Interviewer: The target is a type II toxin-antitoxin system RelE/ParE family toxin from the PVC group.

Target sequence: MTRLFLTRRATLDLIEIEDYSTETWGKQTAEAYIGKFETAFGLLRESPDLLRRVPEFSPHLYFYRVGQHWVIACRTDEATFVLTICHGSMDLPSRVAELEPLLMQEVEILASRLRKG

Starting nanobody, numbered sequentially along the chain: QVQLVESGGGLVQTGDSLRLSCAASGRDFSRYNLGWFRQAPGKERELVAAITARDGTTYYADFAKGRFTISRDNAKNMLYLRMSSLKPEDTAVYYCAAVPNFNMPILEEVYLYWGQGTQVTVSS

The predicted pose of the binder on its target:
Amino acid sequence: MTRLFLTRRATLDLIEIEDYSTETWGKQTAEAYIGKFETAFGLLRESPDLLRRVPEFSPHLYFYRVGQHWVIACRTDEATFVLTICHGSMDLPSRVAELEPLLMQEVEILASRLRKG
Amino acid sequence: QVQLVESGGGLVQTGDSLRLSCAASGRDFSRYNLGWFRQAPGKERELVAAITARDGTTYYADFAKGRFTISRDNAKNMLYLRMSSLKPEDTAVYYCAAVPNFNMPILEEVYLYWGQGTQVTVSS
């Protein structure tokens, strides 16, 4: 199994998705939707090759669809890092270009912590 | 409003035992991974122990193995740390912390909610 971590941005994205879904469709529907992410992260820990590269967006980023959202991740020797979670209607190339530099800095901090033990 | 409140700290002697408690409120933390961290004067904050929500898997820092036990009570929204065989080097402010169960709970940087801390002082 590969270790999997979420950046602070990705964690906040899931909280925001749950809050929005609760307000829009109710608690039961929101919990079921968030459950799809729990299942997806379990699968990605077992089989990280389910993540797909899209080289035209970034040579370093991997993508996985969960419901109406894209999970955007990178892979390092230490772990898989979920950088952010974006709604499928977003302009992904522009969003990635905006966020990738900052999120990759956070990933390096996390990966460095894992190397130091 | 999410709150984590530690209690049970104090002044103890080398070799004593102490149980820290953390009361969580404002959210159902049954789906959160929980952890204890500590910070001694002049040092970086470090993991003491963590416990997962899904199956209760525990993680311990090397200095804590065999001396400290983390546990949780989801019905009461409580986290505990039983510390035994305390040493002066265990003197620190102890913090409880929480992260949604999506994140592996071994890195300080992933934790979202933090308590204000409780002081533990171990005299020789």

Designer: All structures and binding effects here are computed predictions, not measurements.

Interviewer: The first round is P105A, at a CDR3 proline with no steady target contact. What happens?

Designer: It is predicted to diminish binding. Ala105 makes no steady contact either, while the binder's Met104 loses target Arg3 and Ile106 loses target Phe5. The rigid proline probably holds its neighbors in position.

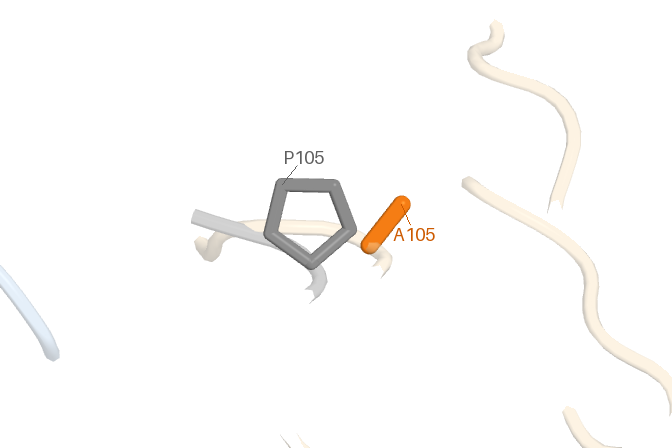
P105A, with the old side chain gray and the new one orange; target residues, blue in close-ups, are too distant to appear here. The close-ups each come from a single predicted structure, whose polar contacts are dashed; the text counts only contacts that most of the models share.

Interviewer: What about M104Y+L107Q in CDR3? Met104 rests on the target's Arg3 and Phe5, and Leu107 on its Phe5, Leu110, Arg113 and Leu114.

Designer: That is a poorer predicted binder. Tyr104 keeps both partners, but Gln107 retains only Phe5 and Leu114. A polar amide may suit this greasy patch badly, though the two changes aren't separated.

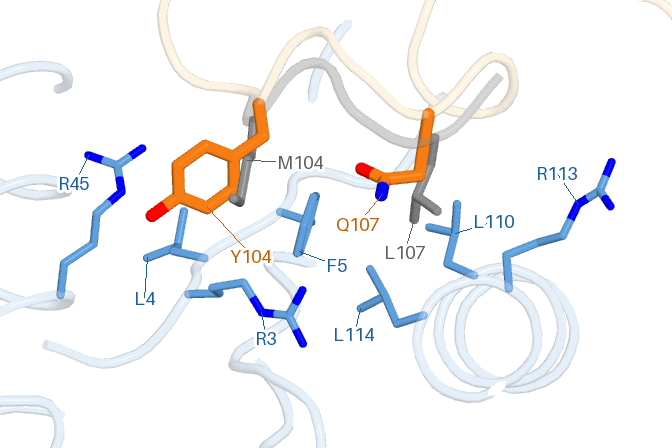
M104Y+L107Q, with target residues including Arg3, Phe5, Leu110 and Leu114.

Interviewer: Take F102Q+Y113M, also in CDR3. Phe102 sits against target Leu6, Leu14, Ile34, Glu38 and Phe41, with a backbone hydrogen bond to target Arg45. The binder's Tyr113 just grazes target Ile15.

Designer: Predicted affinity is far lower, and the nanobody can't be placed reliably. Losing an aromatic ring from a largely hydrophobic pocket is the likelier cause, but Met113 could contribute.

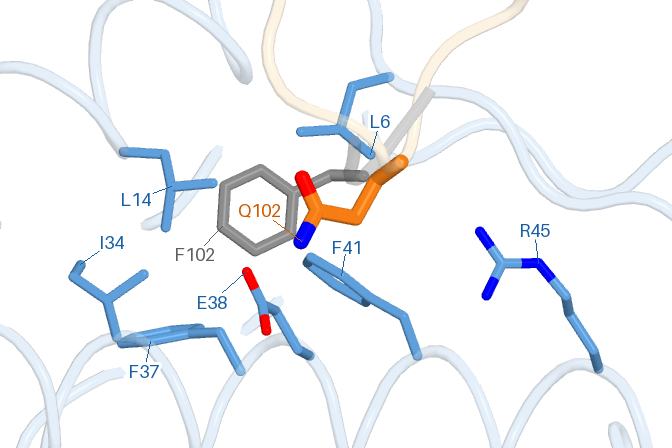
F102Q, with target residues including Leu6, Leu14, Ile34 and Phe41.

Interviewer: And V110I? This CDR3 valine only brushes the target's Phe5, Leu6 and Leu110.

Designer: Predicted affinity is essentially unchanged, so the starting design remains the current lead. Ile110 does settle against target Leu110, but the extra carbon apparently adds little.

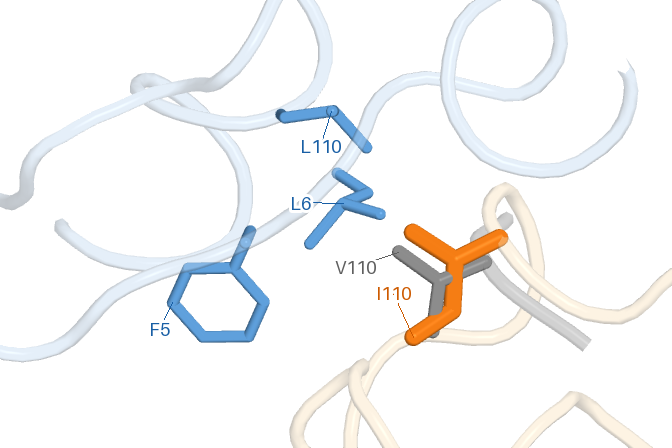
V110I, with target Phe5, Leu6 and Leu110.

Interviewer: How does F102I fare, replacing the ring in that pocket around target Leu6, Leu14, Ile34 and Phe41?

Designer: It is expected to reduce affinity. Ile102 still touches Leu6, Leu14, Glu38 and Phe41, but loses Ile34 and the backbone bond to target Arg45. Being hydrophobic seems insufficient without the ring's reach.

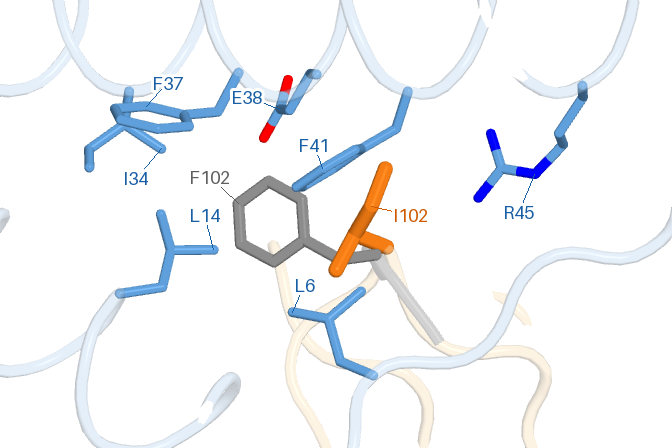
F102I, with target residues including Leu14, Ile34, Phe41 and Arg45.

Interviewer: Next is N103Y+M104E. Asn103 in CDR3 touches target Phe5 and Leu6, and hydrogen-bonds to Thr11 and the Leu6 backbone. Met104 lies on target Arg3 and Phe5.

Designer: The pair is predicted to diminish binding sharply, leaving no trustworthy model of the complex. A bulky tyrosine probably can't reproduce asparagine's bond to the target strand, although Glu104 may share the responsibility.

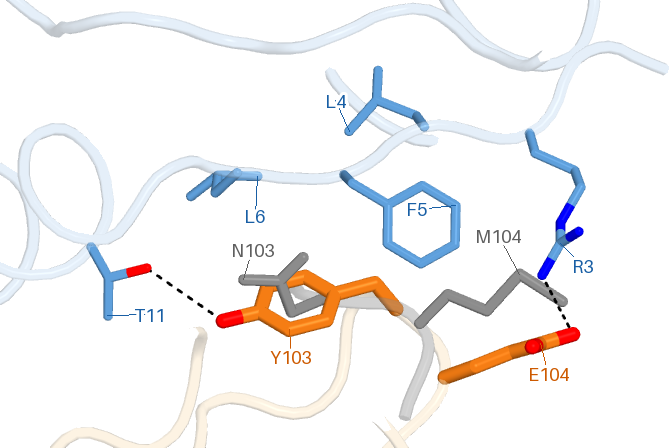
N103Y+M104E, with target Arg3, Leu4, Phe5, Leu6 and Thr11.

Interviewer: What of R31P+I106G? Arg31 in CDR1 forms a salt bridge with target Glu38, and Ile106 in CDR3 leans on target Phe5.

Designer: This is a much poorer predicted binder, with no dependable placement. Proline removes a charge and glycine removes a hydrophobic side chain. Either could also disturb its loop.

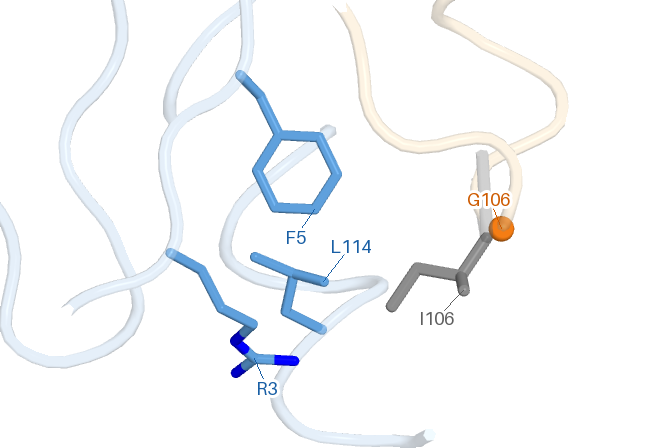
I106G, with target Arg3, Phe5 and Leu114.

Interviewer: Consider N101F+F102Y in CDR3. Asn101 scarcely reaches target Glu38, and Phe102 occupies the pocket.

Designer: Together they are predicted to boost binding, and this becomes the current lead. Phe101 lies against target Ile34 and Glu38. Tyr102 keeps Leu6, Leu14, Ile34 and Phe41, though it loses Glu38 and the backbone bond to target Arg45. Two adjacent rings plausibly cover more hydrophobic surface, but neither can be credited alone.

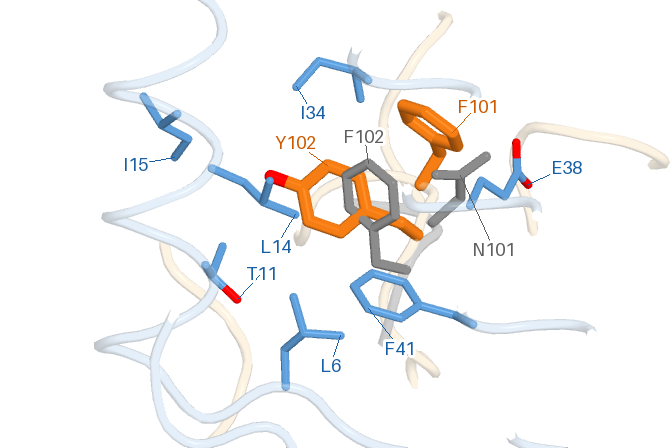
N101F+F102Y, with target residues including Leu6, Leu14, Ile34, Glu38 and Phe41.

Interviewer: On that lead, what does R31Y+L112V do? Arg31 now pairs with target Glu18 and touches Glu31, while Leu112 in CDR3 contacts target Arg8 and Thr11.

Designer: Predicted affinity is lower. Tyr31 has no salt bridge and barely meets Glu31. Val112 keeps Thr11 and trades Arg8 for Leu12 and Ile15. Losing the positive charge beside acidic residues may be the cost, though the valine could matter too.

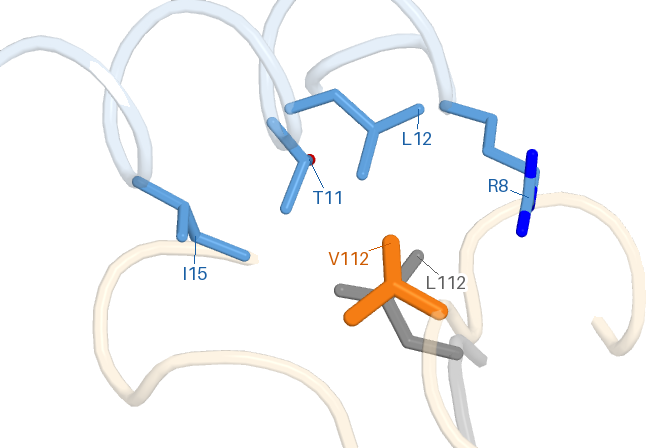
L112V, with target Arg8, Thr11, Leu12 and Ile15.

Interviewer: And M104D, at the methionine lying on target Arg3 and Phe5?

Designer: It is expected to enhance affinity and joins the current lead. Asp104 forms a salt bridge with Arg3 while still touching Phe5. The binder's Ile106 also reaches Arg3, and Tyr102 regains its backbone bond to target Arg45. A short acid seems well matched to Arg3, which suggests that Tyr103 was the larger problem in N103Y+M104E.

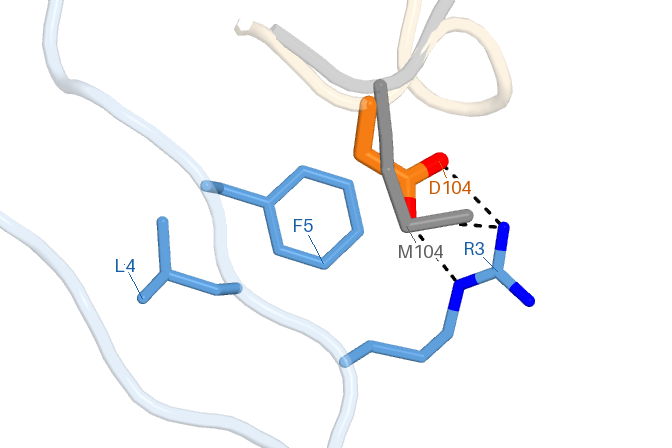
M104D, with target Arg3, Leu4 and Phe5.

Interviewer: How about I106L? The isoleucine now touches both Arg3 and Phe5 of the target.

Designer: The leucine version is a poorer predicted binder. It keeps Arg3 but loses Phe5. The two side chains are the same size, so isoleucine's branching near the backbone probably fits better here.

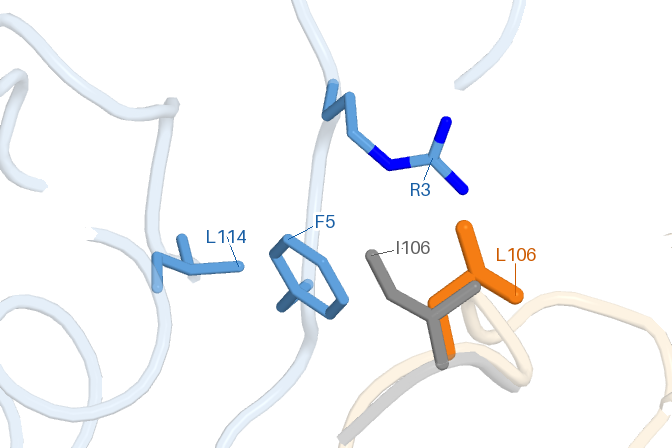
I106L, with target Arg3, Phe5 and Leu114.

Interviewer: Then comes D55R+E108P, in CDR2 and CDR3 respectively. Neither old residue has a steady target contact.

Designer: Predicted affinity is higher, and both changes enter the current lead. Pro108 rests against target Arg113, and the binder's framework Arg45 gains a backbone hydrogen bond with that same residue. Arg55 has no steady partner. Proline may stiffen the loop, or the more positive charge may suit the target's acidic patch; the pair doesn't tell us which.

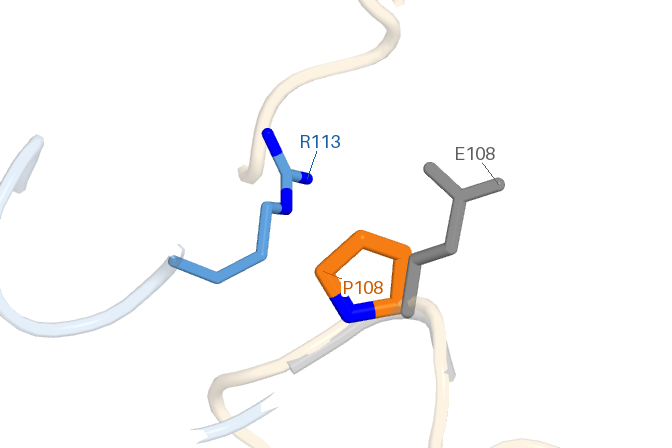
E108P, with target Arg113.

Interviewer: What happens with P108E+V110D? Pro108 touches target Arg113, and Val110 skims target Phe5, Leu6 and Leu110.

Designer: They are expected to reduce affinity greatly, and no reliable binding arrangement emerges. Earlier leads tolerated Glu108, so suspicion falls on Asp110, which would put a charge beside hydrophobic residues.

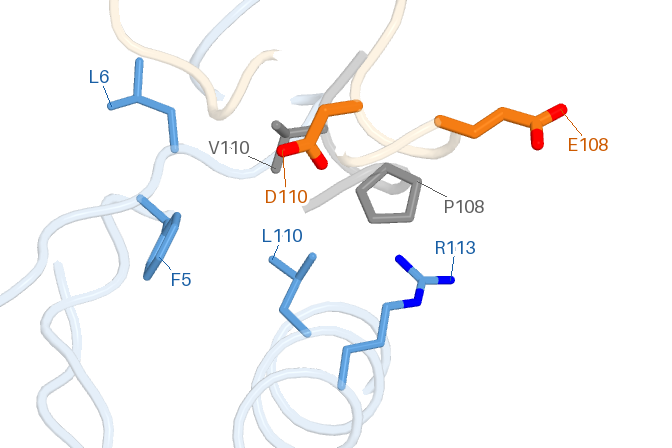
P108E+V110D, with target Phe5, Leu6, Leu110 and Arg113.

Interviewer: And R31S+L107F? Arg31 holds its salt bridge to target Glu18, and Leu107 sits among target Phe5, Leu110 and Leu114.

Designer: The result is a far poorer predicted binder. Ser31 has no steady contact, and Phe107 swaps Leu110 for Arg113. The binder's Ile106 loses Phe5, and its Arg45 loses the bond to Arg113. An oversized ring may displace the loop, compounding the lost charge pair.

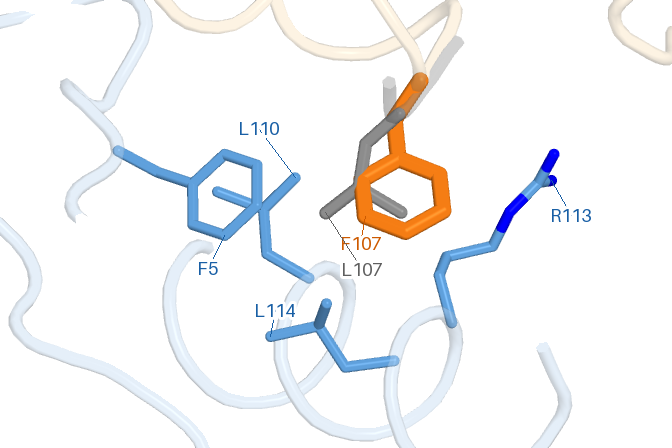
L107F, with target Phe5, Leu110, Arg113 and Leu114.

Interviewer: Take R54M+P108V. Arg54 in CDR2 lies against target Glu38 and forms a salt bridge with it, while Pro108 touches target Arg113.

Designer: This is predicted to diminish binding. Neither new residue makes steady contact, and the framework's backbone bond to Arg113 disappears. Methionine can't replace the charge pairing, but the loss could come from either site.

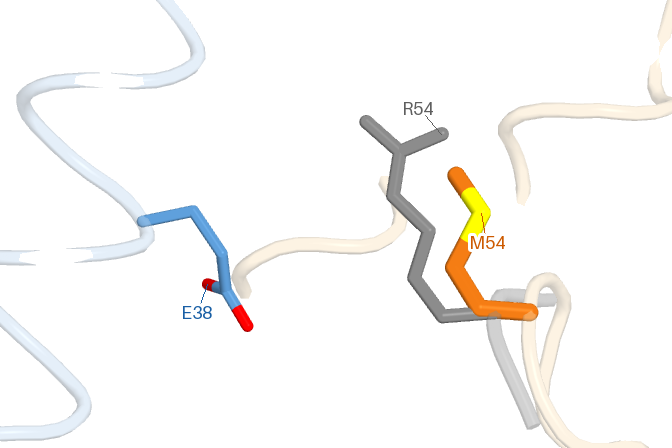
R54M, with target Glu38.

Interviewer: What about Y111T? This CDR3 tyrosine makes a backbone hydrogen bond with target Arg8.

Designer: Predicted affinity is much lower, even though Thr111 keeps that bond. The binder's Ile106 loses target Arg3 and Phe5, and Tyr102 loses its bond to target Arg45, while Leu112 picks up Leu12 and Ile15. The residue's own contacts don't explain the drop; its ring may support the shape of CDR3.

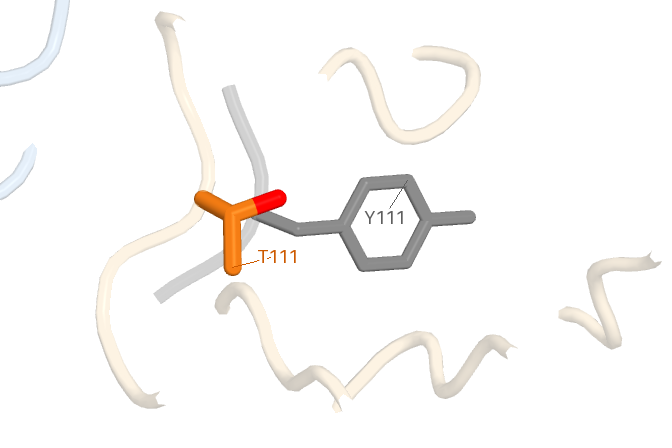
Y111T, with no target residue near enough to be drawn.

Interviewer: And P108D, replacing the proline against target Arg113?

Designer: Predicted affinity stays about level, so the current lead keeps its proline. Asp108 forms a salt bridge with Arg113, and the binder's Val110 comes to rest on target Phe5. These gains may simply offset the loss of proline's packing and rigidity.

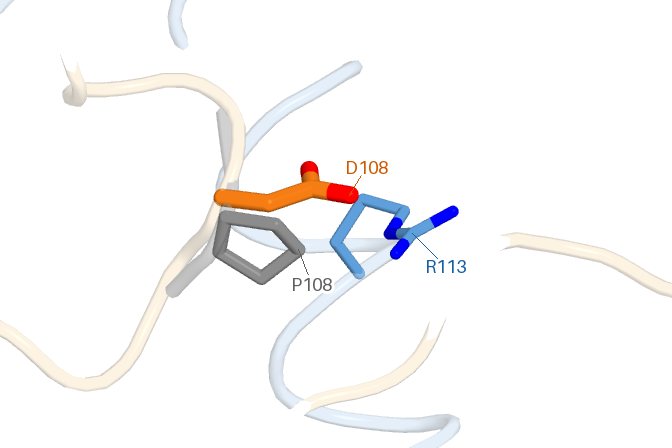
P108D, with target Arg113.

Interviewer: Which design comes out best overall?

Designer: The one carrying D55R+N101F+F102Y+M104D+E108P. It is a far better predicted binder than the start, and its interface is modeled with confidence.

Final sequence: QVQLVESGGGLVQTGDSLRLSCAASGRDFSRYNLGWFRQAPGKERELVAAITARRGTTYYADFAKGRFTISRDNAKNMLYLRMSSLKPEDTAVYYCAAVPFYNDPILPEVYLYWGQGTQVTVSS

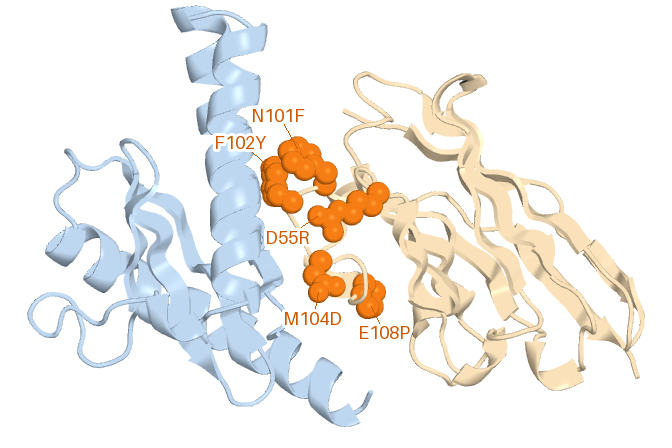
The whole final complex, with the target pale blue, the binder pale orange and the side chains that differ from the start as orange spheres.

Interviewer: What does this target want from a binder?

Designer: The predictions favor an interface carried mostly by CDR3. An aromatic at binder position 102 fills the pocket of target Leu6, Leu14, Ile34 and Phe41, and the best design pairs it with a second ring at 101. Along the target's strand, they favor Asn103 bonding to the Leu6 backbone, Asp104 facing Arg3, and Ile106 on Phe5. The binder's Leu107 fits between target Phe5, Leu110 and Leu114.

Around that core, the favored charges are complementary. The binder's Arg31 and Arg54 meet target Glu18 and Glu38, while its Glu44 and Glu109 meet target Arg113. Position 108 accepts proline or aspartate, and 110 accepts valine or isoleucine.

The predictions argue against shrinking the ring at 102, reshaping Ile106, or replacing Pro105 and Tyr111, which seem to support the loop. Less certainly, because these changes came in pairs, they also disfavor bulk at 103, polar or aromatic residues at 107, an acid at 110, and removing the arginines at 31 and 54.